The target is a PAS domain-containing protein from Gammaproteobacteria.

Target sequence: MENYALLAFRHAPTPIVVLSYRRIKALNDAFANLFGYTHDELLNQSMQKLFPSVEDFEKIGKEALTGLGLQTNRHYCDERFMRHKTGEIFWATTHGRTLTPDDPFKLAIWHFEKKPQVLSESQLTAREAQIAQYVV

Starting antibody Fv, with heavy (HC) and light (LC) chains each numbered sequentially: VH: EVQLVESGGGLIQPGGSLRLSCAASGLTLSSYNMHWVRQAPGKGLEWVSVLEIDGDTDYADSVKGRFTISRNNSKNTLYLQMNSLRAEDTAIYYCARLKKFGLDSWGQGTLVTVSS VL: DIQMTQSPSSVSASVGDRVTITCRASQGISIYLAWYQQKPGKAPQLLIYAASYLQSGVPPRFSGSGSGTDFTLTITSLQPEDFASYYCQQSWDSFPWTFGGGTKVEIK

The two are predicted to dock like this:
Amino acid sequence: MENYALLAFRHAPTPIVVLSYRRIKALNDAFANLFGYTHDELLNQSMQKLFPSVEDFEKIGKEALTGLGLQTNRHYCDERFMRHKTGEIFWATTHGRTLTPDDPFKLAIWHFEKKPQVLSESQLTAREAQIAQYVV
Amino acid sequence: EVQLVESGGGLIQPGGSLRLSCAASGLTLSSYNMHWVRQAPGKGLEWVSVLEIDGDTDYADSVKGRFTISRNNSKNTLYLQMNSLRAEDTAIYYCARLKKFGLDSWGQGTLVTVSS
Amino acid sequence: DIQMTQSPSSVSASVGDRVTITCRASQGISIYLAWYQQKPGKAPQLLIYAASYLQSGVPPRFSGSGSGTDFTLTITSLQPEDFASYYCQQSWDSFPWTFGGGTKVEIK
């Protein structure tokens, strides 16, 4: 018998990943396709290679820990550069929430929305500066 | 009240095998990532192994291939199967529960001595 | 693997003293660091998680600070029950989640 919940997760058009203590425990096809990896390449791995730099990953690690688990907020949302398997850097909106309020990092779900290539002048300037930082 | 009780330690010759048990009460083991940590006599703490909620496992390089972490959900018990034991495996072995990026509950430990 | 270098390895102190223990990671670990206390013959106990957050039931004389690679555990007024060994542990990313070498706090 087909598991309709698993089918819905697998085929949802929104990139979704489930983390436990910052390790990838589940991901749908949209998430794998967004970053250019296979499921096997990402399952049980760190998110680190999906970020443009070690420094960016450290900073976001603190922000996510604080926003999801150490505050009364159970949601975290920002916009940030992410890194495709090919090395391409892209801009995305990220959304995180805990599924386990008593231990907020035991299960956290994240979804992503790749941002359009066209940006406002101010957004383009910020993106340009951030990209230059990573290319140097 | 969360309690973790290790057992199964003892004296064993090099090359031998032992299975350690960690019986849990006050928590459901399958709902938490569980760790084994060891401490050689007079030495510091050394991380040994983890069993994650979904059954994924990992091991310190020093024990990889020789030790196997597992659980029996119906008995609410965590295990560490230790094969091909060496003198450097002599230690007190603790089981511990992960919560909020900390090992917040520990058992009292069980001593394993590997000696000729 | 991330190496955790803890210093000093031991310190002699009197009741009432301020004691500072440091822990250095071989790479950035953000705030993913825990501190444990171990009294002789006992299992370790969690003191601090996420670098600076006290575990429930831990006295306020204990505090943690730091981010990145350098971390500090401070006891502001040492009590008789604080004579113990102290360990840091990183929980940054990939296993193993390594411990520091420990610091033994002894009566002077």

All structures and effects on binding here are computed from a model's assessment of the interface, and none is measured.

The first variant puts lysine in place of HC Leu98 in CDR-H3 and alanine in place of LC Ile29 in CDR-L1, and it scores far below the starting design. Leu98 rests against target Tyr21, while Ile29 only grazes target Glu58. The variant cannot be placed reliably, so its contacts are unknown. Burying a charge where leucine meets an aromatic ring is a plausible cost.

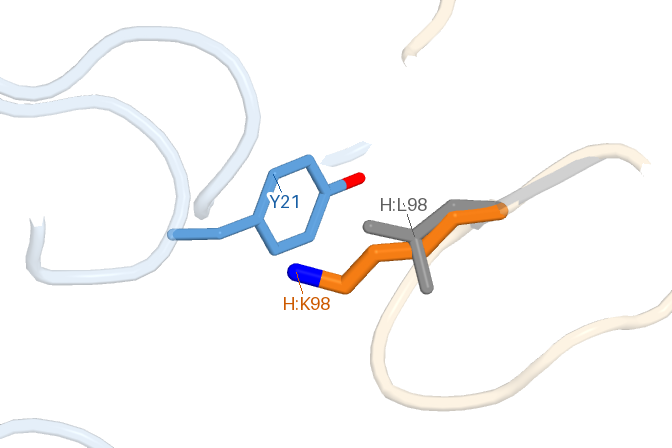
Lysine in place of HC Leu98 is overlaid on the earlier pose beside target Tyr21, with the old side chain gray, the new one orange and the target blue. These views use one predicted model apiece and draw its polar contacts as dashes; the description keeps to bonds found in a majority of the models.

Asparagine in place of HC Ser31 in CDR-H1, with arginine in place of LC Ser30 in CDR-L1, is strongly disfavored. Ser31 makes a backbone hydrogen bond to target Lys106, and Ser30 hydrogen-bonds to the backbone of target Glu58 and Lys62. No dependable pose emerges. Arginine may be too long for a position so close to the target helix.

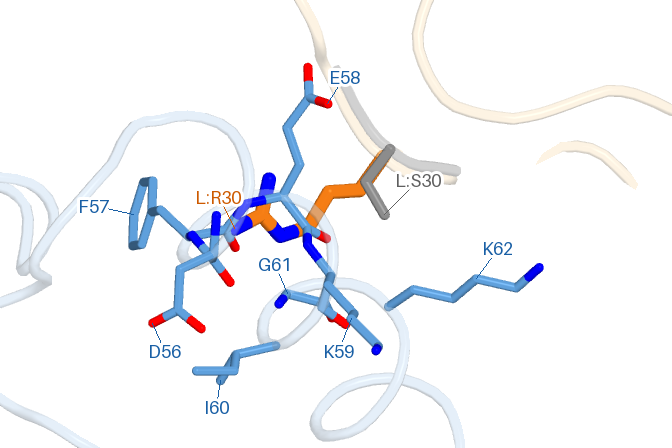
Arginine in place of LC Ser30 is overlaid on the earlier pose along target Asp56 through Lys62.

With tyrosine in place of HC Leu98 and tryptophan in place of HC Lys100, the design scores far below the incumbent. Lys100 lies against target Asp103 and makes backbone hydrogen bonds to it and to target Tyr21, which Leu98 also touches. The added rings might crowd CDR-H3 away from these target loops, but the modelled complex is too uncertain to tell.

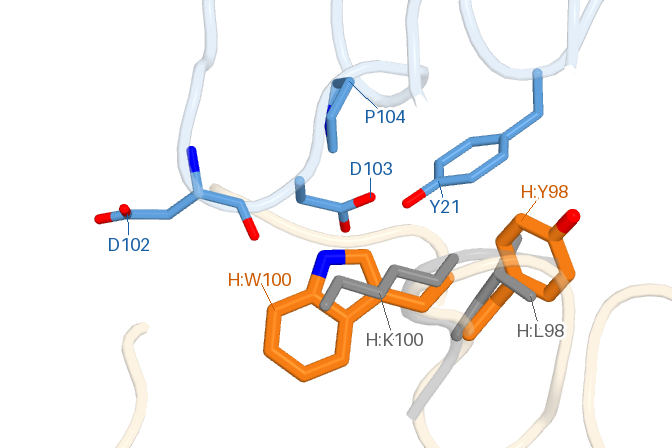
Tyrosine in place of HC Leu98 and tryptophan in place of HC Lys100 are overlaid on the earlier pose near target Tyr21 and Asp103.

Aspartate in place of LC Gly28 and isoleucine in place of LC Tyr32, both in CDR-L1, are heavily disfavored. Tyr32 sits against target Arg22, Gly61 and Leu65 and hydrogen-bonds to the Gly61 backbone, while Gly28 just reaches target Glu58. The variant has no trustworthy placement. Either losing the flat ring or bringing an acid near Glu58 could be responsible.

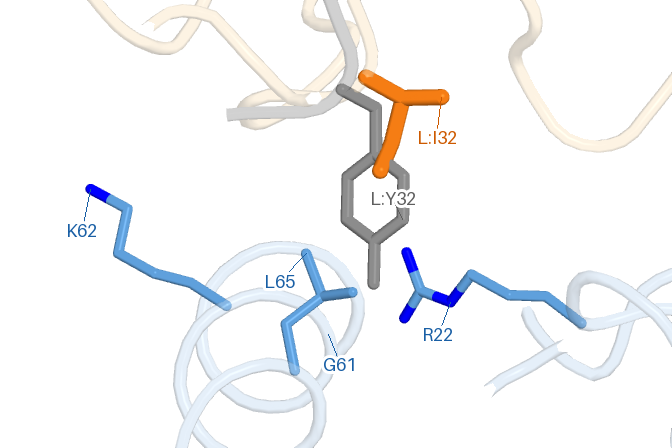
Isoleucine in place of LC Tyr32 is shown with target Arg22, Gly61, Lys62 and Leu65.

A variant with aspartate in place of HC Leu98 and arginine in place of LC framework residue Tyr49 scores far below the incumbent. Tyr49 only brushes target Leu70, so exchanging the nonpolar partner of target Tyr21 for a charge seems the likelier cause. There is no reliable pose against which to check this.

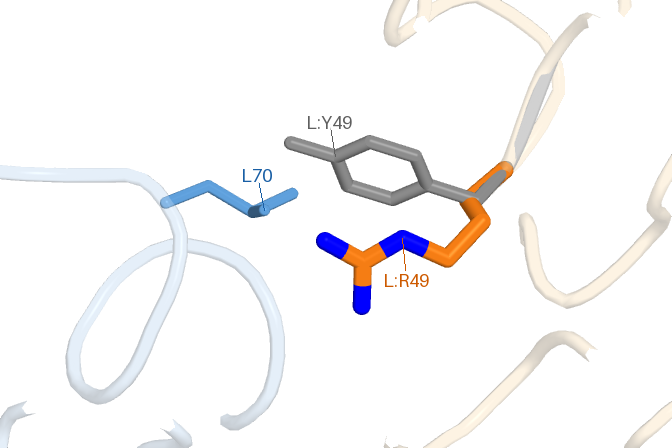
Arginine in place of LC Tyr49 is overlaid on the earlier pose beside target Leu70.

Tryptophan in place of HC Phe101 in CDR-H3, with arginine in place of LC Gly28, scores about level with the starting design, which remains the incumbent. The larger ring keeps target Tyr21, Arg22 and Phe105 as partners but gives up Leu65. Arg28 meets target Val54 and forms a salt bridge with Glu58. New polar contacts appear elsewhere, while LC Ser30 loses its hydrogen bonds to the helix and HC Lys99 no longer packs against target Asp103. Gains and losses may cancel.

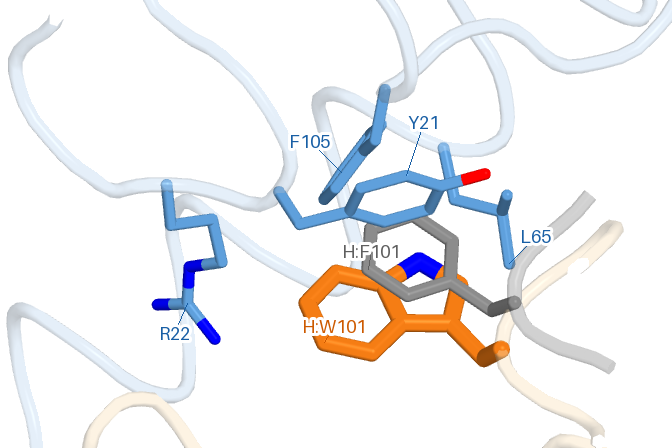
Tryptophan in place of HC Phe101 is shown among target Tyr21, Arg22, Leu65 and Phe105.

Glutamine in place of LC Ile29 and phenylalanine in place of LC Tyr32 are favored by the calculation, and both carry forward. Gln29 stays peripheral, skimming target Val54 and Glu58. Phe32 lacks the hydroxyl and leaves target Gly61 and Leu65, but retains Arg22 and reaches Phe105. LC Ser30 lets go of the helix, while LC Asp93 gains a backbone hydrogen bond to target Arg23. The light chain may settle better around these arginines, though neither replacement is tested alone.

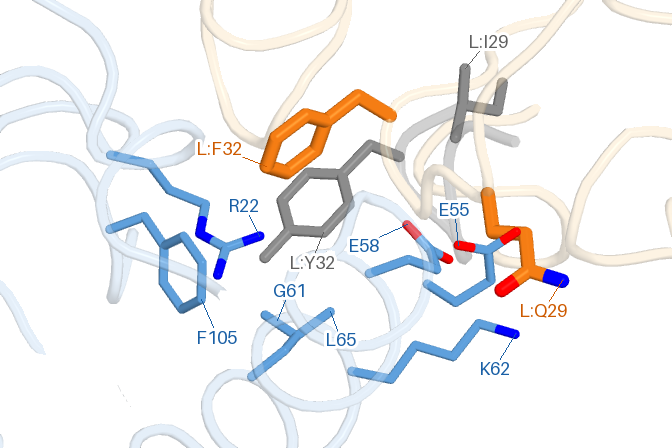
Glutamine in place of LC Ile29 and phenylalanine in place of LC Tyr32 are shown with target Arg22, Glu58, Gly61, Leu65 and Phe105.

With leucine in place of LC Ile31 in CDR-L1 and phenylalanine in place of LC Trp92 in CDR-L3, the variant scores above the incumbent and succeeds it. Position 31 shifts from target Glu58 and Lys62 to Gly61 and Lys62. Trp92, although engaged in the starting design, has by now no consistent target contact, and neither does Phe92. Leucine may fit the helix surface at Gly61 better, or shedding idle bulk may help.

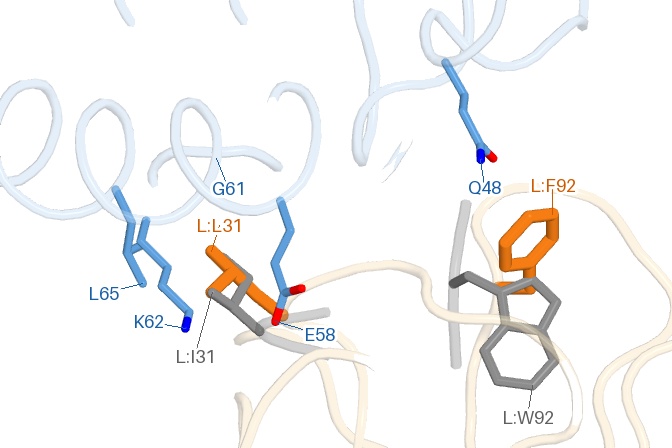
Leucine in place of LC Ile31 and phenylalanine in place of LC Trp92 are shown with target Gln48, Glu58, Gly61 and Lys62.

Arginine in place of LC Gly28, together with tryptophan in place of LC Asp93 in CDR-L3, is strongly disfavored. Asp93 fits against target Arg22, Ser46 and Phe57, with a hydrogen bond to Ser46 and a backbone hydrogen bond to Arg23. Tryptophan touches target Gln48 and Phe57 but makes neither bond. Arg28 meets target Val54 and pairs with Glu55. Since that arginine appeared earlier in a neutral variant, losing the small polar aspartate is the more probable cause.

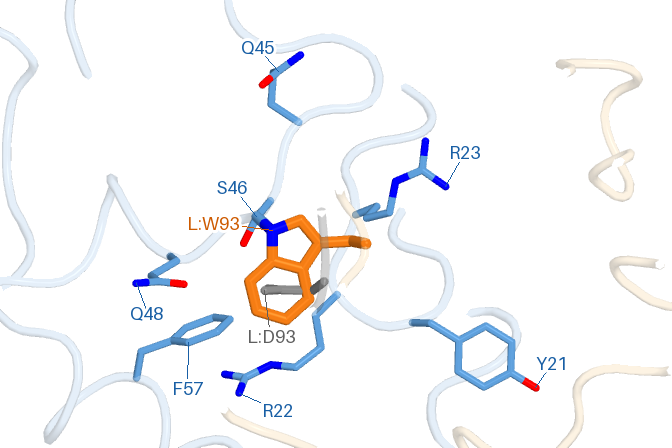
Tryptophan in place of LC Asp93 is shown with target Arg22, Arg23, Ser46, Gln48 and Phe57.

Phenylalanine in place of HC Asn33 in CDR-H1 and methionine in place of HC Lys99 in CDR-H3 leave the result essentially unchanged and are not kept. Glancing contacts become fuller ones, Phe33 with target Tyr21 and Met99 with target Asp103. However, HC Tyr32 loses its packing with target Lys106, as does HC Asp54 with target Lys25. Methionine also offers a carboxylate no charge partner, which may limit the value of the closer fit.

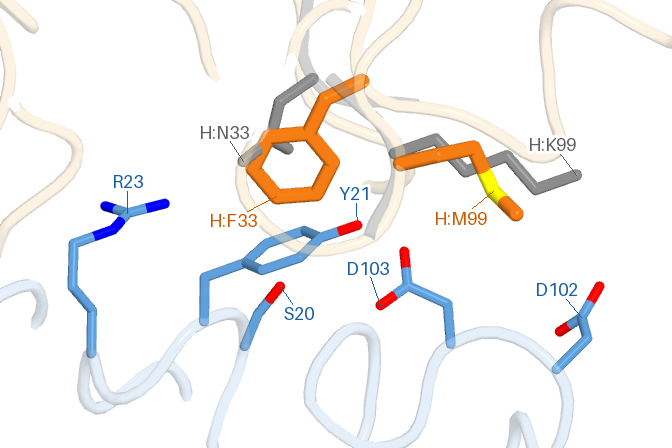
Phenylalanine in place of HC Asn33 and methionine in place of HC Lys99 are shown near target Tyr21 and Asp103.

The variant with phenylalanine in place of HC Tyr32 in CDR-H1 and isoleucine in place of HC Leu98 scores below the incumbent. Either ring at position 32 lies against target Lys106, but Ile98 scarcely reaches target Tyr21. Branching nearer the backbone seems to spoil the fit that leucine provides, although the missing hydroxyl could also matter.

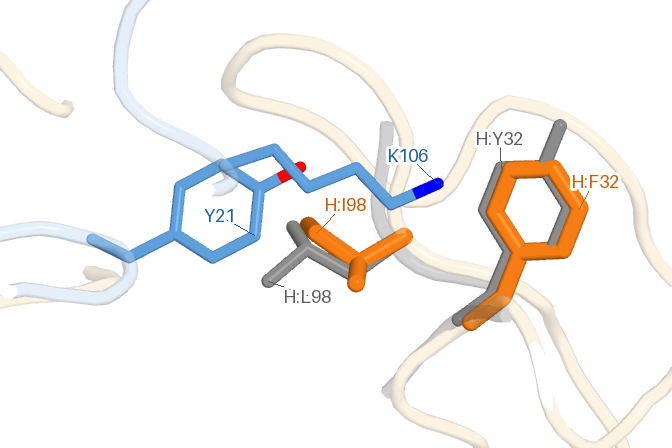
Phenylalanine in place of HC Tyr32 and isoleucine in place of HC Leu98 are shown with target Tyr21 and Lys106.

Serine in place of HC Asp58 in CDR-H2 and isoleucine in place of LC Ala50 in CDR-L2 are favored, and this variant becomes the incumbent. Neither original residue holds a contact with the target, nor does Ser58. Ile50 extends just far enough to brush target Leu65, a suitable nonpolar partner. So light a touch does not fully explain the gain.

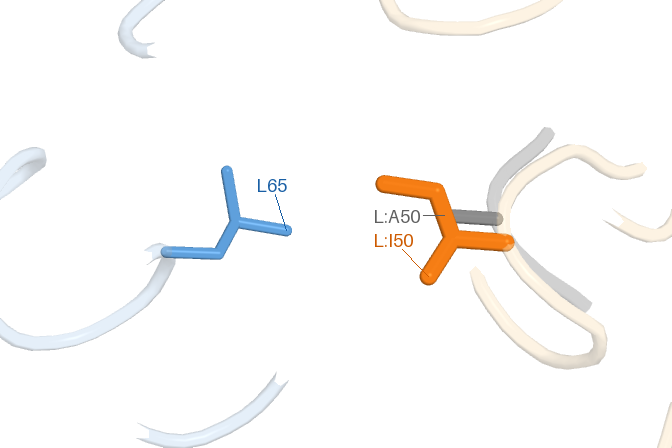
Isoleucine in place of LC Ala50 is shown beside target Leu65.

Tyrosine in place of HC Ile53 in CDR-H2, with methionine in place of HC Leu98, scores far below the incumbent. Ile53 rests against target Lys106, whereas tyrosine hydrogen-bonds to that residue's backbone and both touches and hydrogen-bonds to target Ser20. Met98 still meets target Tyr21. Elsewhere, HC Asp56 switches its salt bridge from target Arg23 to Lys25, and LC Asp93 loses target Phe57. The new bonds may come at the price of a better existing arrangement.

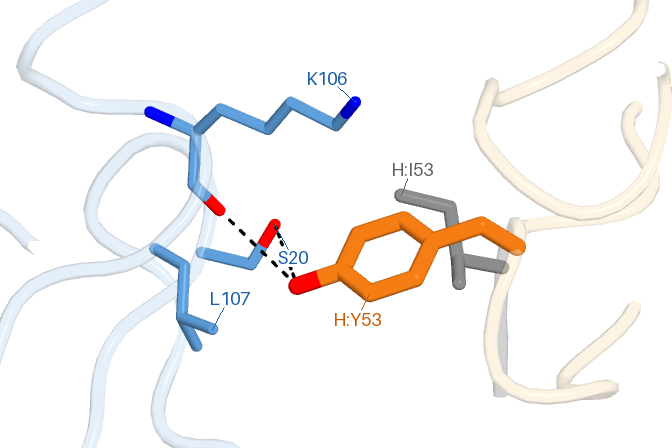
Tyrosine in place of HC Ile53 is shown with target Ser20, Lys106 and Leu107.

Asparagine in place of HC Asp54 in CDR-H2 and proline in place of HC Lys100 are heavily disfavored by the calculation. Asp54 forms a salt bridge with target Lys25, which a neutral amide cannot reproduce. Proline restricts the loop and lacks a backbone NH, so it could disrupt the backbone hydrogen bond between Lys100 and target Asp103. With no credible pose for the variant, both explanations remain inferences.

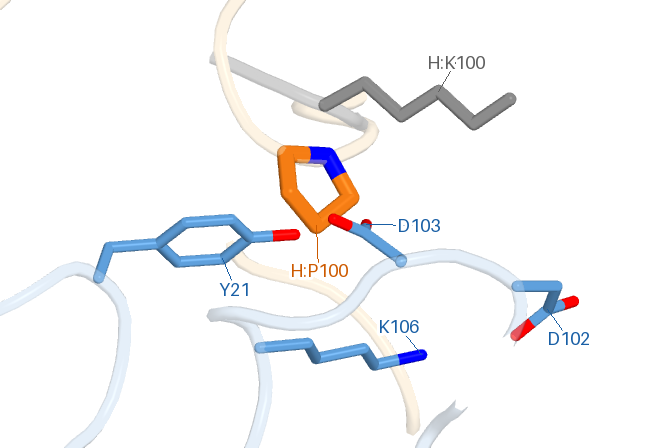
Proline in place of HC Lys100 is overlaid on the earlier pose near target Tyr21, Asp102, Asp103 and Lys106.

The best design overall carries HC Ser58 and LC Gln29, Leu31, Phe32, Ile50 and Phe92. It scores far above the start, and its interface is predicted with confidence.

Its sequence is: VH: EVQLVESGGGLIQPGGSLRLSCAASGLTLSSYNMHWVRQAPGKGLEWVSVLEIDGDTSYADSVKGRFTISRNNSKNTLYLQMNSLRAEDTAIYYCARLKKFGLDSWGQGTLVTVSS VL: DIQMTQSPSSVSASVGDRVTITCRASQGQSLFLAWYQQKPGKAPQLLIYIASYLQSGVPPRFSGSGSGTDFTLTITSLQPEDFASYYCQQSFDSFPWTFGGGTKVEIK

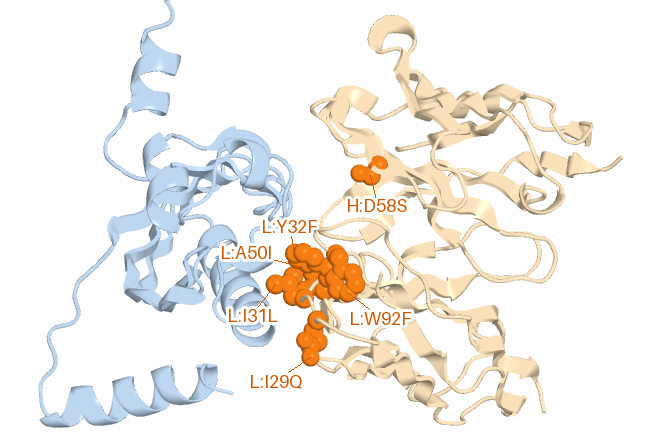
The whole final complex is shown with the target pale blue, the binder pale orange and the side chains that differ from the start as orange spheres.

The predictions favor a binder that meets target Arg23 and Lys25 with acidic side chains, here HC Glu52, Asp54 and Asp56. They favor nonpolar cover for target Tyr21, from leucine at HC 98 and an aromatic ring at HC 101 that also reaches target Phe105. The target loop bearing Asp103 and Lys106 is held by backbone hydrogen bonds with HC Lys100 and Ser31 and by packing from HC Ile53. On the light chain, the preferred arrangement has LC Phe32 against target Arg22, LC Phe95 against target Arg23, a small polar LC Asp93 at target Ser46, and aliphatic LC Leu31 and Ile50 facing the target helix.

The predicted gains come from variants that adjust the light chain and leave the heavy chain's contact residues intact. Every variant that replaces HC Leu98 is disfavored, and extra salt bridges or hydrogen bonds do not by themselves signal improvement. The calculations also argue against bulky rings at HC 53 or LC 93, tryptophan or proline at HC 100, a neutral residue at HC 54, arginine at LC 30, and loss of the ring at LC 32. Because all replacements come in pairs, each single-position preference is an inference.